Nanobody substitutions against a bacterial MoaD/ThiS family protein

The target, a bacterial MoaD/ThiS family protein or one domain of it: MSRNGVTLKFYGPWQRAAGVEELFMPQDGVTTVRCLLKKLEARCGEEFSSHGEGLVCLYDSEKGPRALDLDEEILPGSTILFLGIVESG

The starting binder, a nanobody (VHH) of 124 residues: EVQVVESGGGLVQPGGSLRLSCAASGFSPGDIMVVMAWYRQAPGNQHERVAIIFIGGTATYRDSVKGRFTISRDNAKNTGYLQMNSLKSEDTAVYYCATVWQLGGSPDKFASYWGQGTQVTVSS

In silico complex, binder last:
């Protein structure tokens, strides 16, 4: 059960805010983007979400990334992409 | 090498129309633009997302432009567009095309690129 959590990959402004390229976040079941963002704010600071002008996607190896709604269920074992679209400047 | 360039900005009167283009070049054949978005910034304001379109064609819009702006993309040309109708003075800003790419067919390599912007001025 090495899939008791989600893998988060950070790109662009998200990567700078997170301080890492990748983070495994343990979960005891399903989660949501809303829950992940709260945990990331606690870890990285309240301004983490100010870089959230980008996009949060579920990775699908066949169809590529697709957008996630804030409250859509995310299964353990999922890979979530935090894609940076605009660099702050 | 890799470039994203906006064009189509200009001066128009309120109620007018403009069509912005976002042309990407210098990418390898295996690179896929998975997201294209338009952002804008007026003097003294933060960047705000105007519209975003995914490779599958799903698009979303900022509430203040819904019904007036249409985002589209031509995946074969790696080009995106923003059709802006019924322009208002509050639409005055520099408009930026922002793109996200999946590189080399790799499932875990993504990069983002954006251009230098194109000025849109809505003034009587």
């Amino acid at each position: 059960m090495s899939r008791n959590g989600v893998t988060l990959k950070f790109y662009g402004p998200w990567q700078r805010a997170a301080g890492v390229e990748e983070l495994f976040m343990p979960q005891d079941g399903v989660t949501t983007v809303r829950c992940l963002l709260k945990k990331l704010e606690a870890r990285c600071g309240e301004e983490f979400s100010s870089h959230g002008e980008g996009l949060v996607c579920l990775y699908d190896s066949e169809k590529g990334p697709r957008a996630l709604d804030l409250d859509e269920e995310i299964l353990p074992g999922s890979t979530i992409l935090f894609l940076g679209i605009v660099e702050s400047g | 090498e890799v470039q994203v360039v906006e064009s189509g900005g200009g001066l128009v009167q309120p109620g007018g129309s403009l069509r912005l283009s976002c042309a990407a070049s210098g990418f390898s054949p295996g690179d896929i633009m998975v997201v294209m978005a338009w952002y804008r910034q007026a003097p003294g304001n933060q960047h705000e997302r105007v519209a975003i379109i995914f490779i599958g064609g799903t698009a979303t819009y900022r509430d203040s432009v819904k019904g007036r702006f249409t985002i589209s993309r031509d995946n074969a040309k790696n080009t995106g567009y923003l059709q802006m109708n019924s322009l208002k003075s509050e639409d005055t800003a520099v408009y930026y095309c922002a793109t996200v790419w999946q590189l080399g067919g790799s499932p875990d390599k993504f990069a983002s690129y954006w251009g230098q912007g194109t000025q849109v001025t809505v003034s009587s």

The site on the target consisted of strands and neighbouring loops. The strands offered largely nonpolar side chains, including Tyr11, Leu55, Cys57, Ala67, Leu81 and Leu83, alongside Lys9 and Arg66. The loops contributed Glu53, Tyr59 and the stretches from Lys63 to Pro65 and from Gly84 to Glu87. Residues are numbered sequentially along each chain, not by an antibody scheme.

Every structure and every effect on binding described here came from computation, and none was measured. Each mutant was made from the best design so far, called the baseline, and compared with it. The first baseline was the starting nanobody, which could not be placed reliably on the target.

The first mutant combined V35Y in CDR1 with P107M in CDR3. Neither Val35 nor Pro107 had contacts that could be assigned. It was a poorer predicted binder and was dropped. Its position on the target was also uncertain, so the loss could not be traced to either larger side chain.

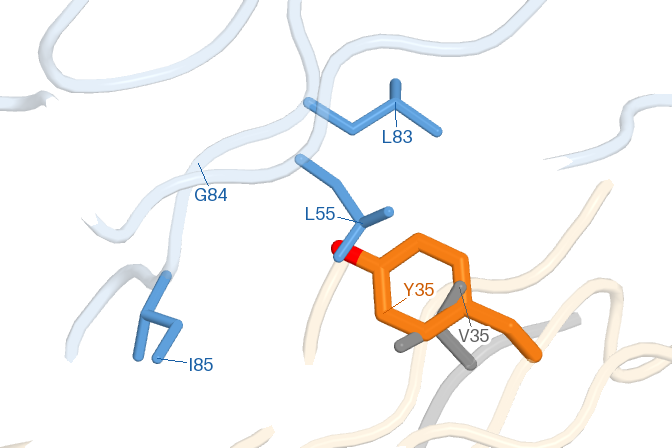
V35Y near target Leu55, Leu83, Gly84 and Ile85, with the old side chain in gray, the new one in orange and target residues in blue. Here and below, any dashes link polar atoms that lie close in one sampled model; the text goes by what most predictions agree on, which may be fewer bonds.

Q102E and P107S changed two CDR3 residues with no known partners on the target. The result was a poorer predicted binder, and the baseline stood. The pair added a negative charge and removed proline's backbone constraint, but no dependable complex showed which mattered.

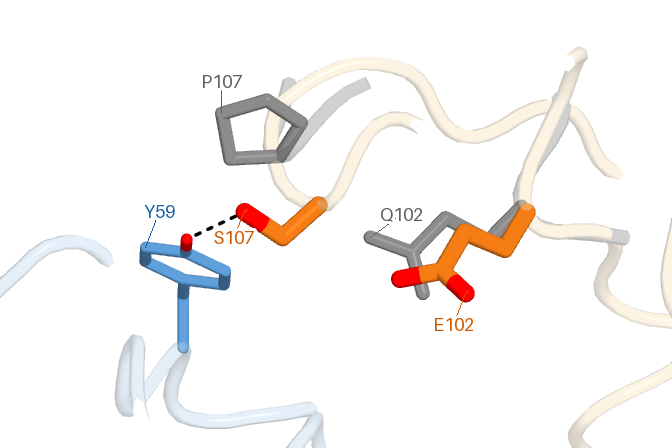
P107S and Q102E, with target Tyr59.

D108S replaced a CDR3 aspartate whose contacts were unknown. Predicted binding was about the same, and the substitution was not kept. Removing this charge left the nanobody's placement unresolved.

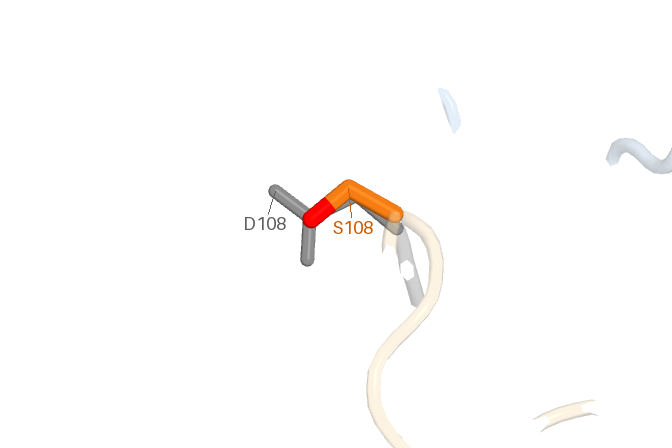
D108S, with the old binder laid onto the new pose and no target residue close enough to draw.

In CDR2, F54W exchanged Phe54, also without assignable contacts, for a larger aromatic residue. This mutant was neither a better nor a poorer predicted binder and was set aside. Where the indole ring sat against the target remained uncertain.

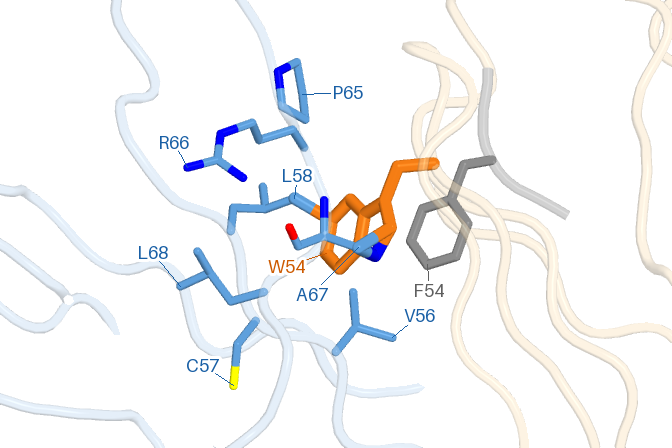
F54W among target residues including Cys57, Pro65, Arg66 and Ala67.

M33I in CDR1 came with K109Y in CDR3, and neither Met33 nor Lys109 had an established role. The mutant was a comparable predicted binder, so the baseline stayed. Introducing a branched side chain and trading a positive charge for a ring produced no clear binding mode.

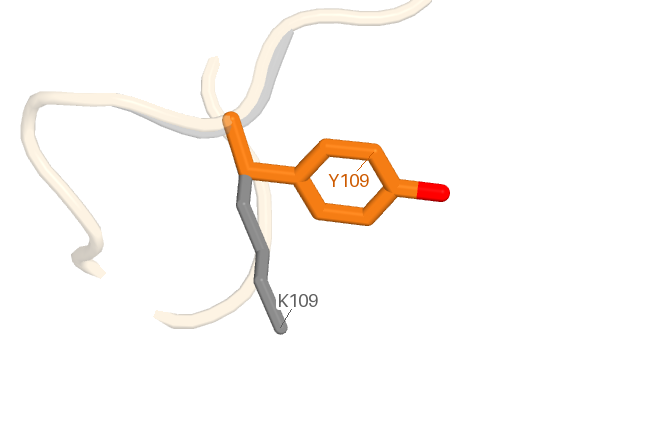
K109Y, with the old binder superimposed on the new pose and no target residue within drawing range.

K109Y was next paired with P107F, replacing two CDR3 residues of unknown contacts with aromatics. Predicted binding hardly moved, and neither substitution was retained. The extra ring surface was not enough to settle the nanobody on the target.

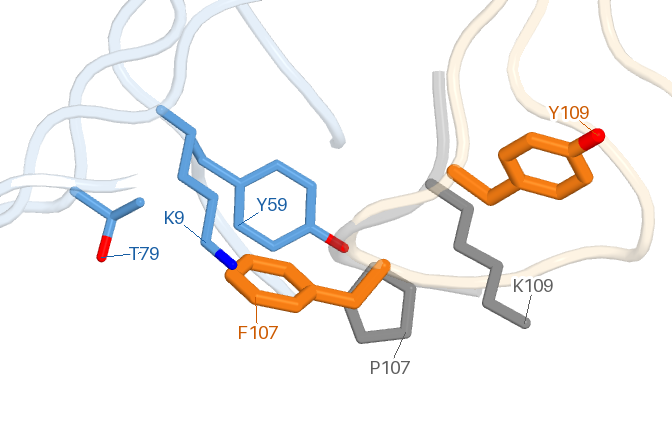
P107F and K109Y beside target Lys9, Tyr59 and Thr79.

G30N and F110Y altered Gly30 in CDR1 and Phe110 in CDR3, whose partners were likewise undefined. They gave a similar predicted binder and were left behind. The added amide and hydroxyl could in principle form hydrogen bonds, but the complex was too uncertain to show any.

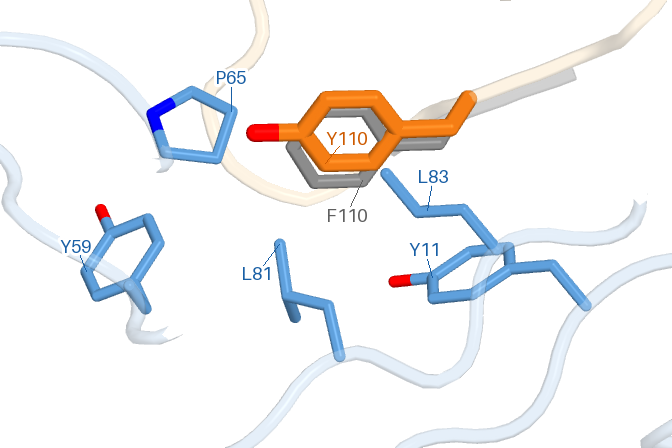
F110Y with target Tyr11, Tyr59, Pro65, Leu81 and Leu83.

Another CDR3 mutant carried A98K and P107A, with no trustworthy contacts for either original residue. It was a poorer predicted binder and was discarded. A long, charged lysine may have been hard to fit at the base of the loop, though the paired substitution and unresolved placement left this a guess.

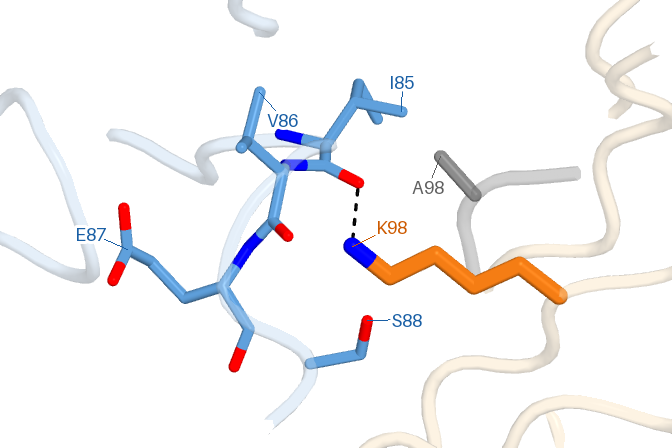
A98K near target Ile85, Val86, Glu87 and Ser88.

F110Y was then made alone, with the contacts of Phe110 still undefined. As a predicted binder it was level with the baseline, which was retained. No reliable placement emerged, and the likeness to the earlier double mutant suggested that G30N had also done little.

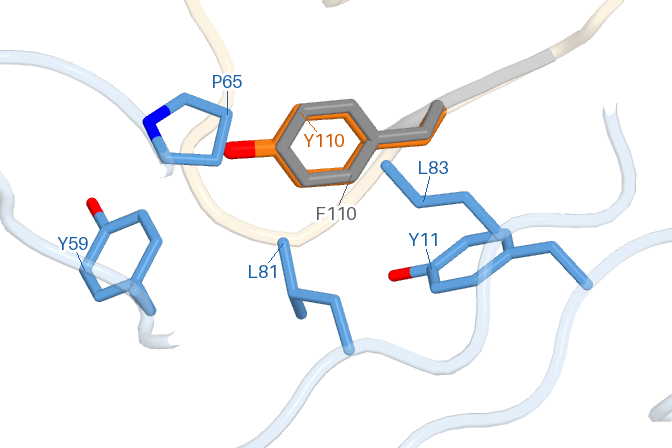
F110Y, surrounded by target Tyr11, Tyr59, Pro65, Leu81 and Leu83.

G56Q in CDR2 was combined with P107I in CDR3, where Gly56 and Pro107 had no assignable contacts. This mutant was a far better predicted binder and became the baseline. The nanobody now had a defined position. Its Gln56 hydrogen-bonded to the backbone of target Gly64 and Pro65 and lay against Arg66. Its Ile107 nestled against target Lys9, Tyr59 and Leu81 and made a backbone hydrogen bond to target Tyr11.

The two loops probably supplied complementary anchors: an amide reaching exposed backbone, which glycine has no side chain to do, and a branched hydrocarbon covering a mostly nonpolar patch. Unlike proline, isoleucine also has a backbone NH to donate. Neither substitution was tested alone, so the gain belonged to the pair.

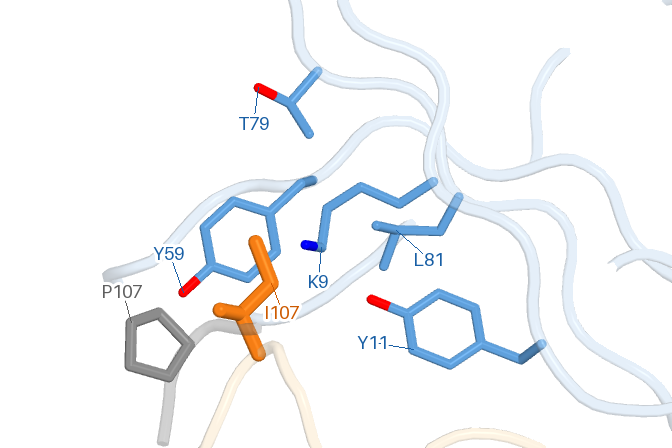
P107I with target Lys9, Tyr11, Tyr59, Thr79 and Leu81.

A37F in CDR1 and S112F in CDR3 enlarged two small residues. Ala37 had only brushed target Ile85, and Ser112 had grazed target Gly84 and Ile85. The mutant was a far poorer predicted binder and was rejected. The defined binding mode disappeared, plausibly because there was no room for one or both rings beside that target loop. A light contact need not mean a cavity waiting to be filled.

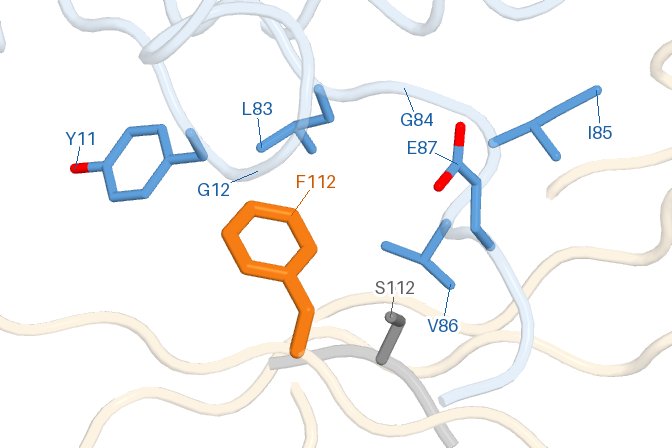
S112F beside target Tyr11, Gly12 and the stretch from Leu83 to Glu87.

A37L was tried with I107V. Ala37 lay at the edge of target Ile85, while Ile107 engaged target Lys9, Tyr11, Tyr59 and Leu81. A far poorer predicted binder resulted, and the baseline was kept. Again the nanobody could not be placed reliably. Crowding at position 37 would fit both this mutant and the previous one, but removing a carbon from Ile107 might also have loosened its fit.

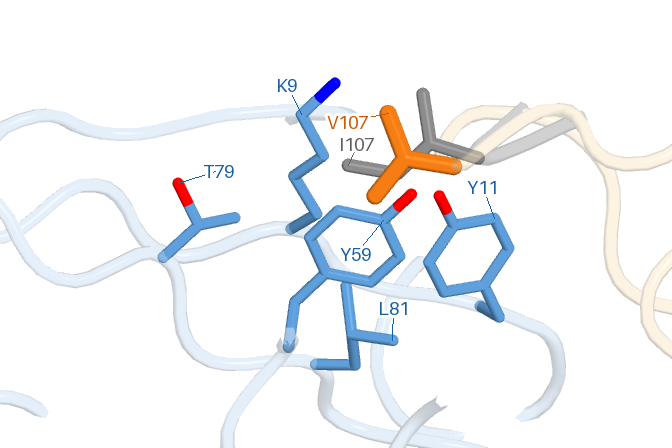
I107V with target Lys9, Tyr11, Tyr59, Thr79 and Leu81.

F54W was made on the current baseline, in which Phe54 rested against target Cys57, Arg66 and Ala67. It gave a better predicted binder and was carried forward. Trp54 kept those contacts and reached target Leu55 and Pro65 as well. Elsewhere, binder Ser112 gained a hydrogen bond to the backbone of target Val86, while binder Ile52 lost its packing against target Leu55. The broader ring probably covered this surface more fully. The same substitution had made no real difference in the starting nanobody, which suggested that it helped only once the interface was anchored.

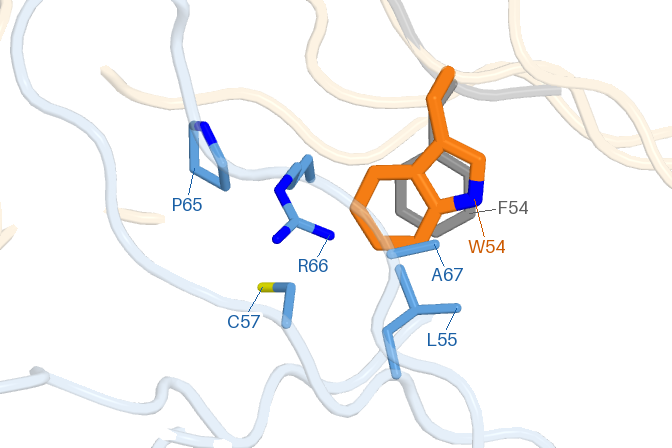
F54W with target Leu55, Cys57, Pro65, Arg66 and Ala67.

D108S and A111T came together in CDR3. Asp108 had formed a salt bridge with target Lys9, and Ala111 had no consistent contact. The mutant was a better predicted binder, and both substitutions entered the baseline. Ser108 only skimmed target Tyr11, the salt bridge was gone, and Thr111 found no lasting partner on the target. These contacts did not explain the gain, and neither substitution could be credited separately.

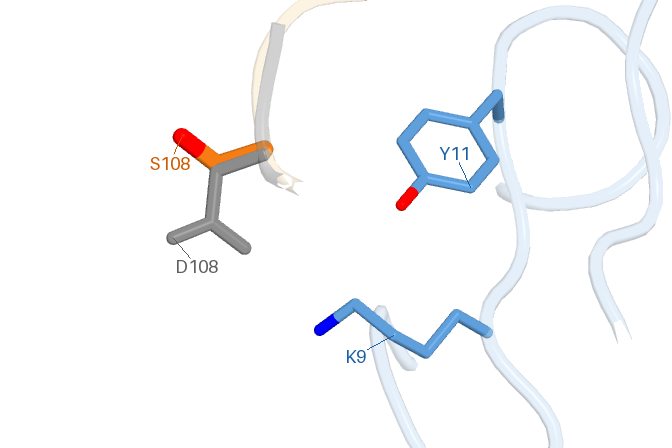
D108S near target Lys9 and Tyr11.

I52T changed Ile52 in CDR2, which in this baseline was again packed against target Leu55. The substitution made the nanobody a poorer predicted binder and was dropped. Thr52 scarcely reached that leucine, although binder Trp54 picked up a contact with target Leu83. A shorter, more polar side chain was probably a worse match for the leucine's hydrocarbon surface.

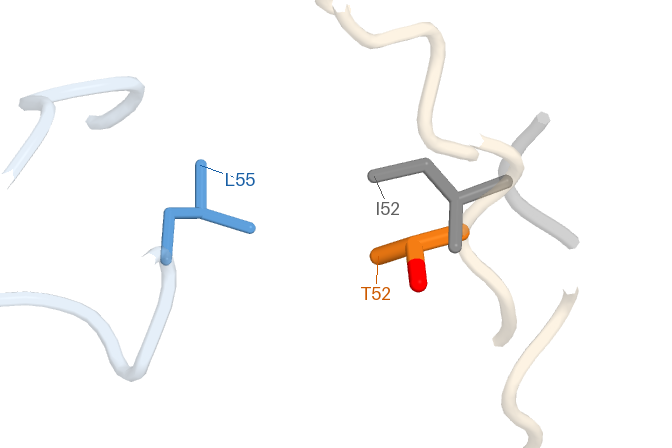
I52T next to target Leu55.

V34W in CDR1 was paired with V100T in CDR3. Val34 had sat against target Pro65, and Val100 against target Ile85. This was a far poorer predicted binder, and the baseline held. Trp34 spread across target Lys63, Gly64 and Pro65, whereas Thr100 made only glancing contact with target Gly84 and Ile85. Binder Gln56 lost its hydrogen bond to target Gly64 and its packing against Arg66. Target Ile85 also lost binder Ala98 as a partner, though it gained Val35. The tryptophan may have disturbed the glutamine anchor, and the threonine may have weakened the nonpolar cluster around Ile85, but the effects could not be separated.

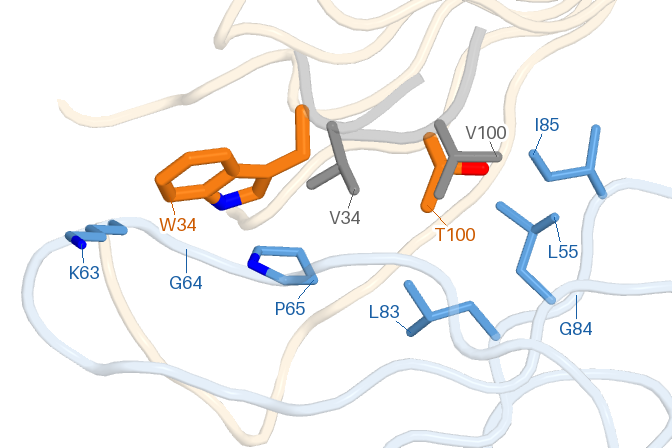
V34W and V100T with target Leu55, Lys63 to Pro65 and Leu83 to Ile85.

I55L in CDR2 was combined with the reversion S108D in CDR3. Binder Ile55 had lightly touched target Lys63 and Pro65, as Ser108 had target Tyr11. The mutant was a roughly equal predicted binder and was not adopted. The new leucine remained peripheral, near target Lys63 and Gly64, and Asp108 restored the salt bridge to target Lys9. Unless the two substitutions offset each other, that bridge seemed to be worth little, as is common for charge pairs exposed to water.

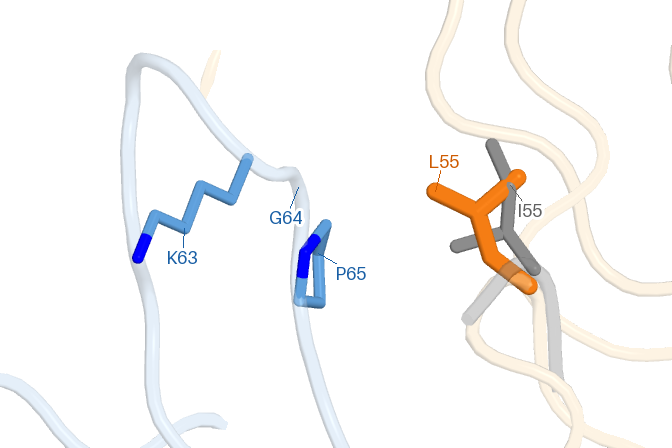
I55L beside target Lys63, Gly64 and Pro65.

The best design overall carried F54W, G56Q, P107I, D108S and A111T. It was a far better predicted binder than the starting nanobody, with moderate confidence in its modelled interface.

Its sequence: EVQVVESGGGLVQPGGSLRLSCAASGFSPGDIMVVMAWYRQAPGNQHERVAIIWIQGTATYRDSVKGRFTISRDNAKNTGYLQMNSLKSEDTAVYYCATVWQLGGSISKFTSYWGQGTQVTVSS

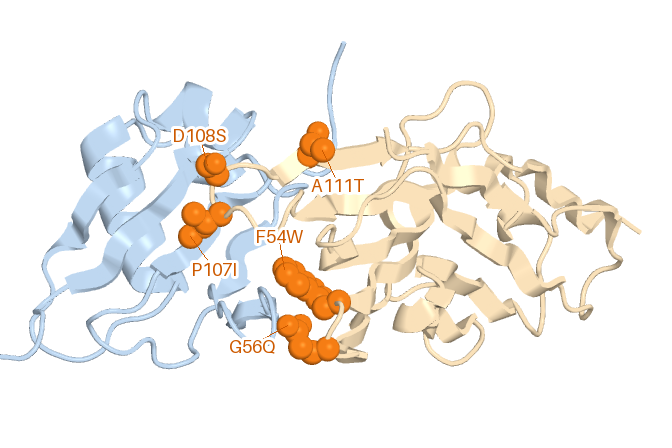
The whole final complex, with the target in pale blue, the binder in pale orange and the side chains that differ from the start as orange spheres.

The predictions favored a binder that covered the target's nonpolar strand surface and hydrogen-bonded to the backbone of its loops. In CDR2, that meant a hydrophobic Ile52 against target Leu55, a broad aromatic Trp54 over target Leu55, Cys57, Arg66 and Ala67, and a long polar Gln56 reaching the target backbone from Lys63 to Pro65. In CDR3, the branched Ile107, whose benefit was seen only together with Gln56, met target Lys9, Tyr59 and Leu81, while Phe110 covered target Tyr11, Pro65, Leu81 and Leu83.

Target Ile85 was another focus, contacted by binder Tyr39, Ala98, Val100 and Ser112, with hydrogen bonds to its backbone from Ser112 and framework Trp114. Binder Tyr39 also hydrogen-bonded to target Glu53, and the compact Val34 and Val35 lay against target Pro65 and Leu55, respectively.

The predictions disfavored shortening binder position 52 to a polar threonine. On the weaker evidence of paired substitutions, they also argued against extra bulk at 34, 37 and 112, a polar residue at 100 and a shorter side chain at 107. They showed no need for a salt bridge from position 108 to target Lys9.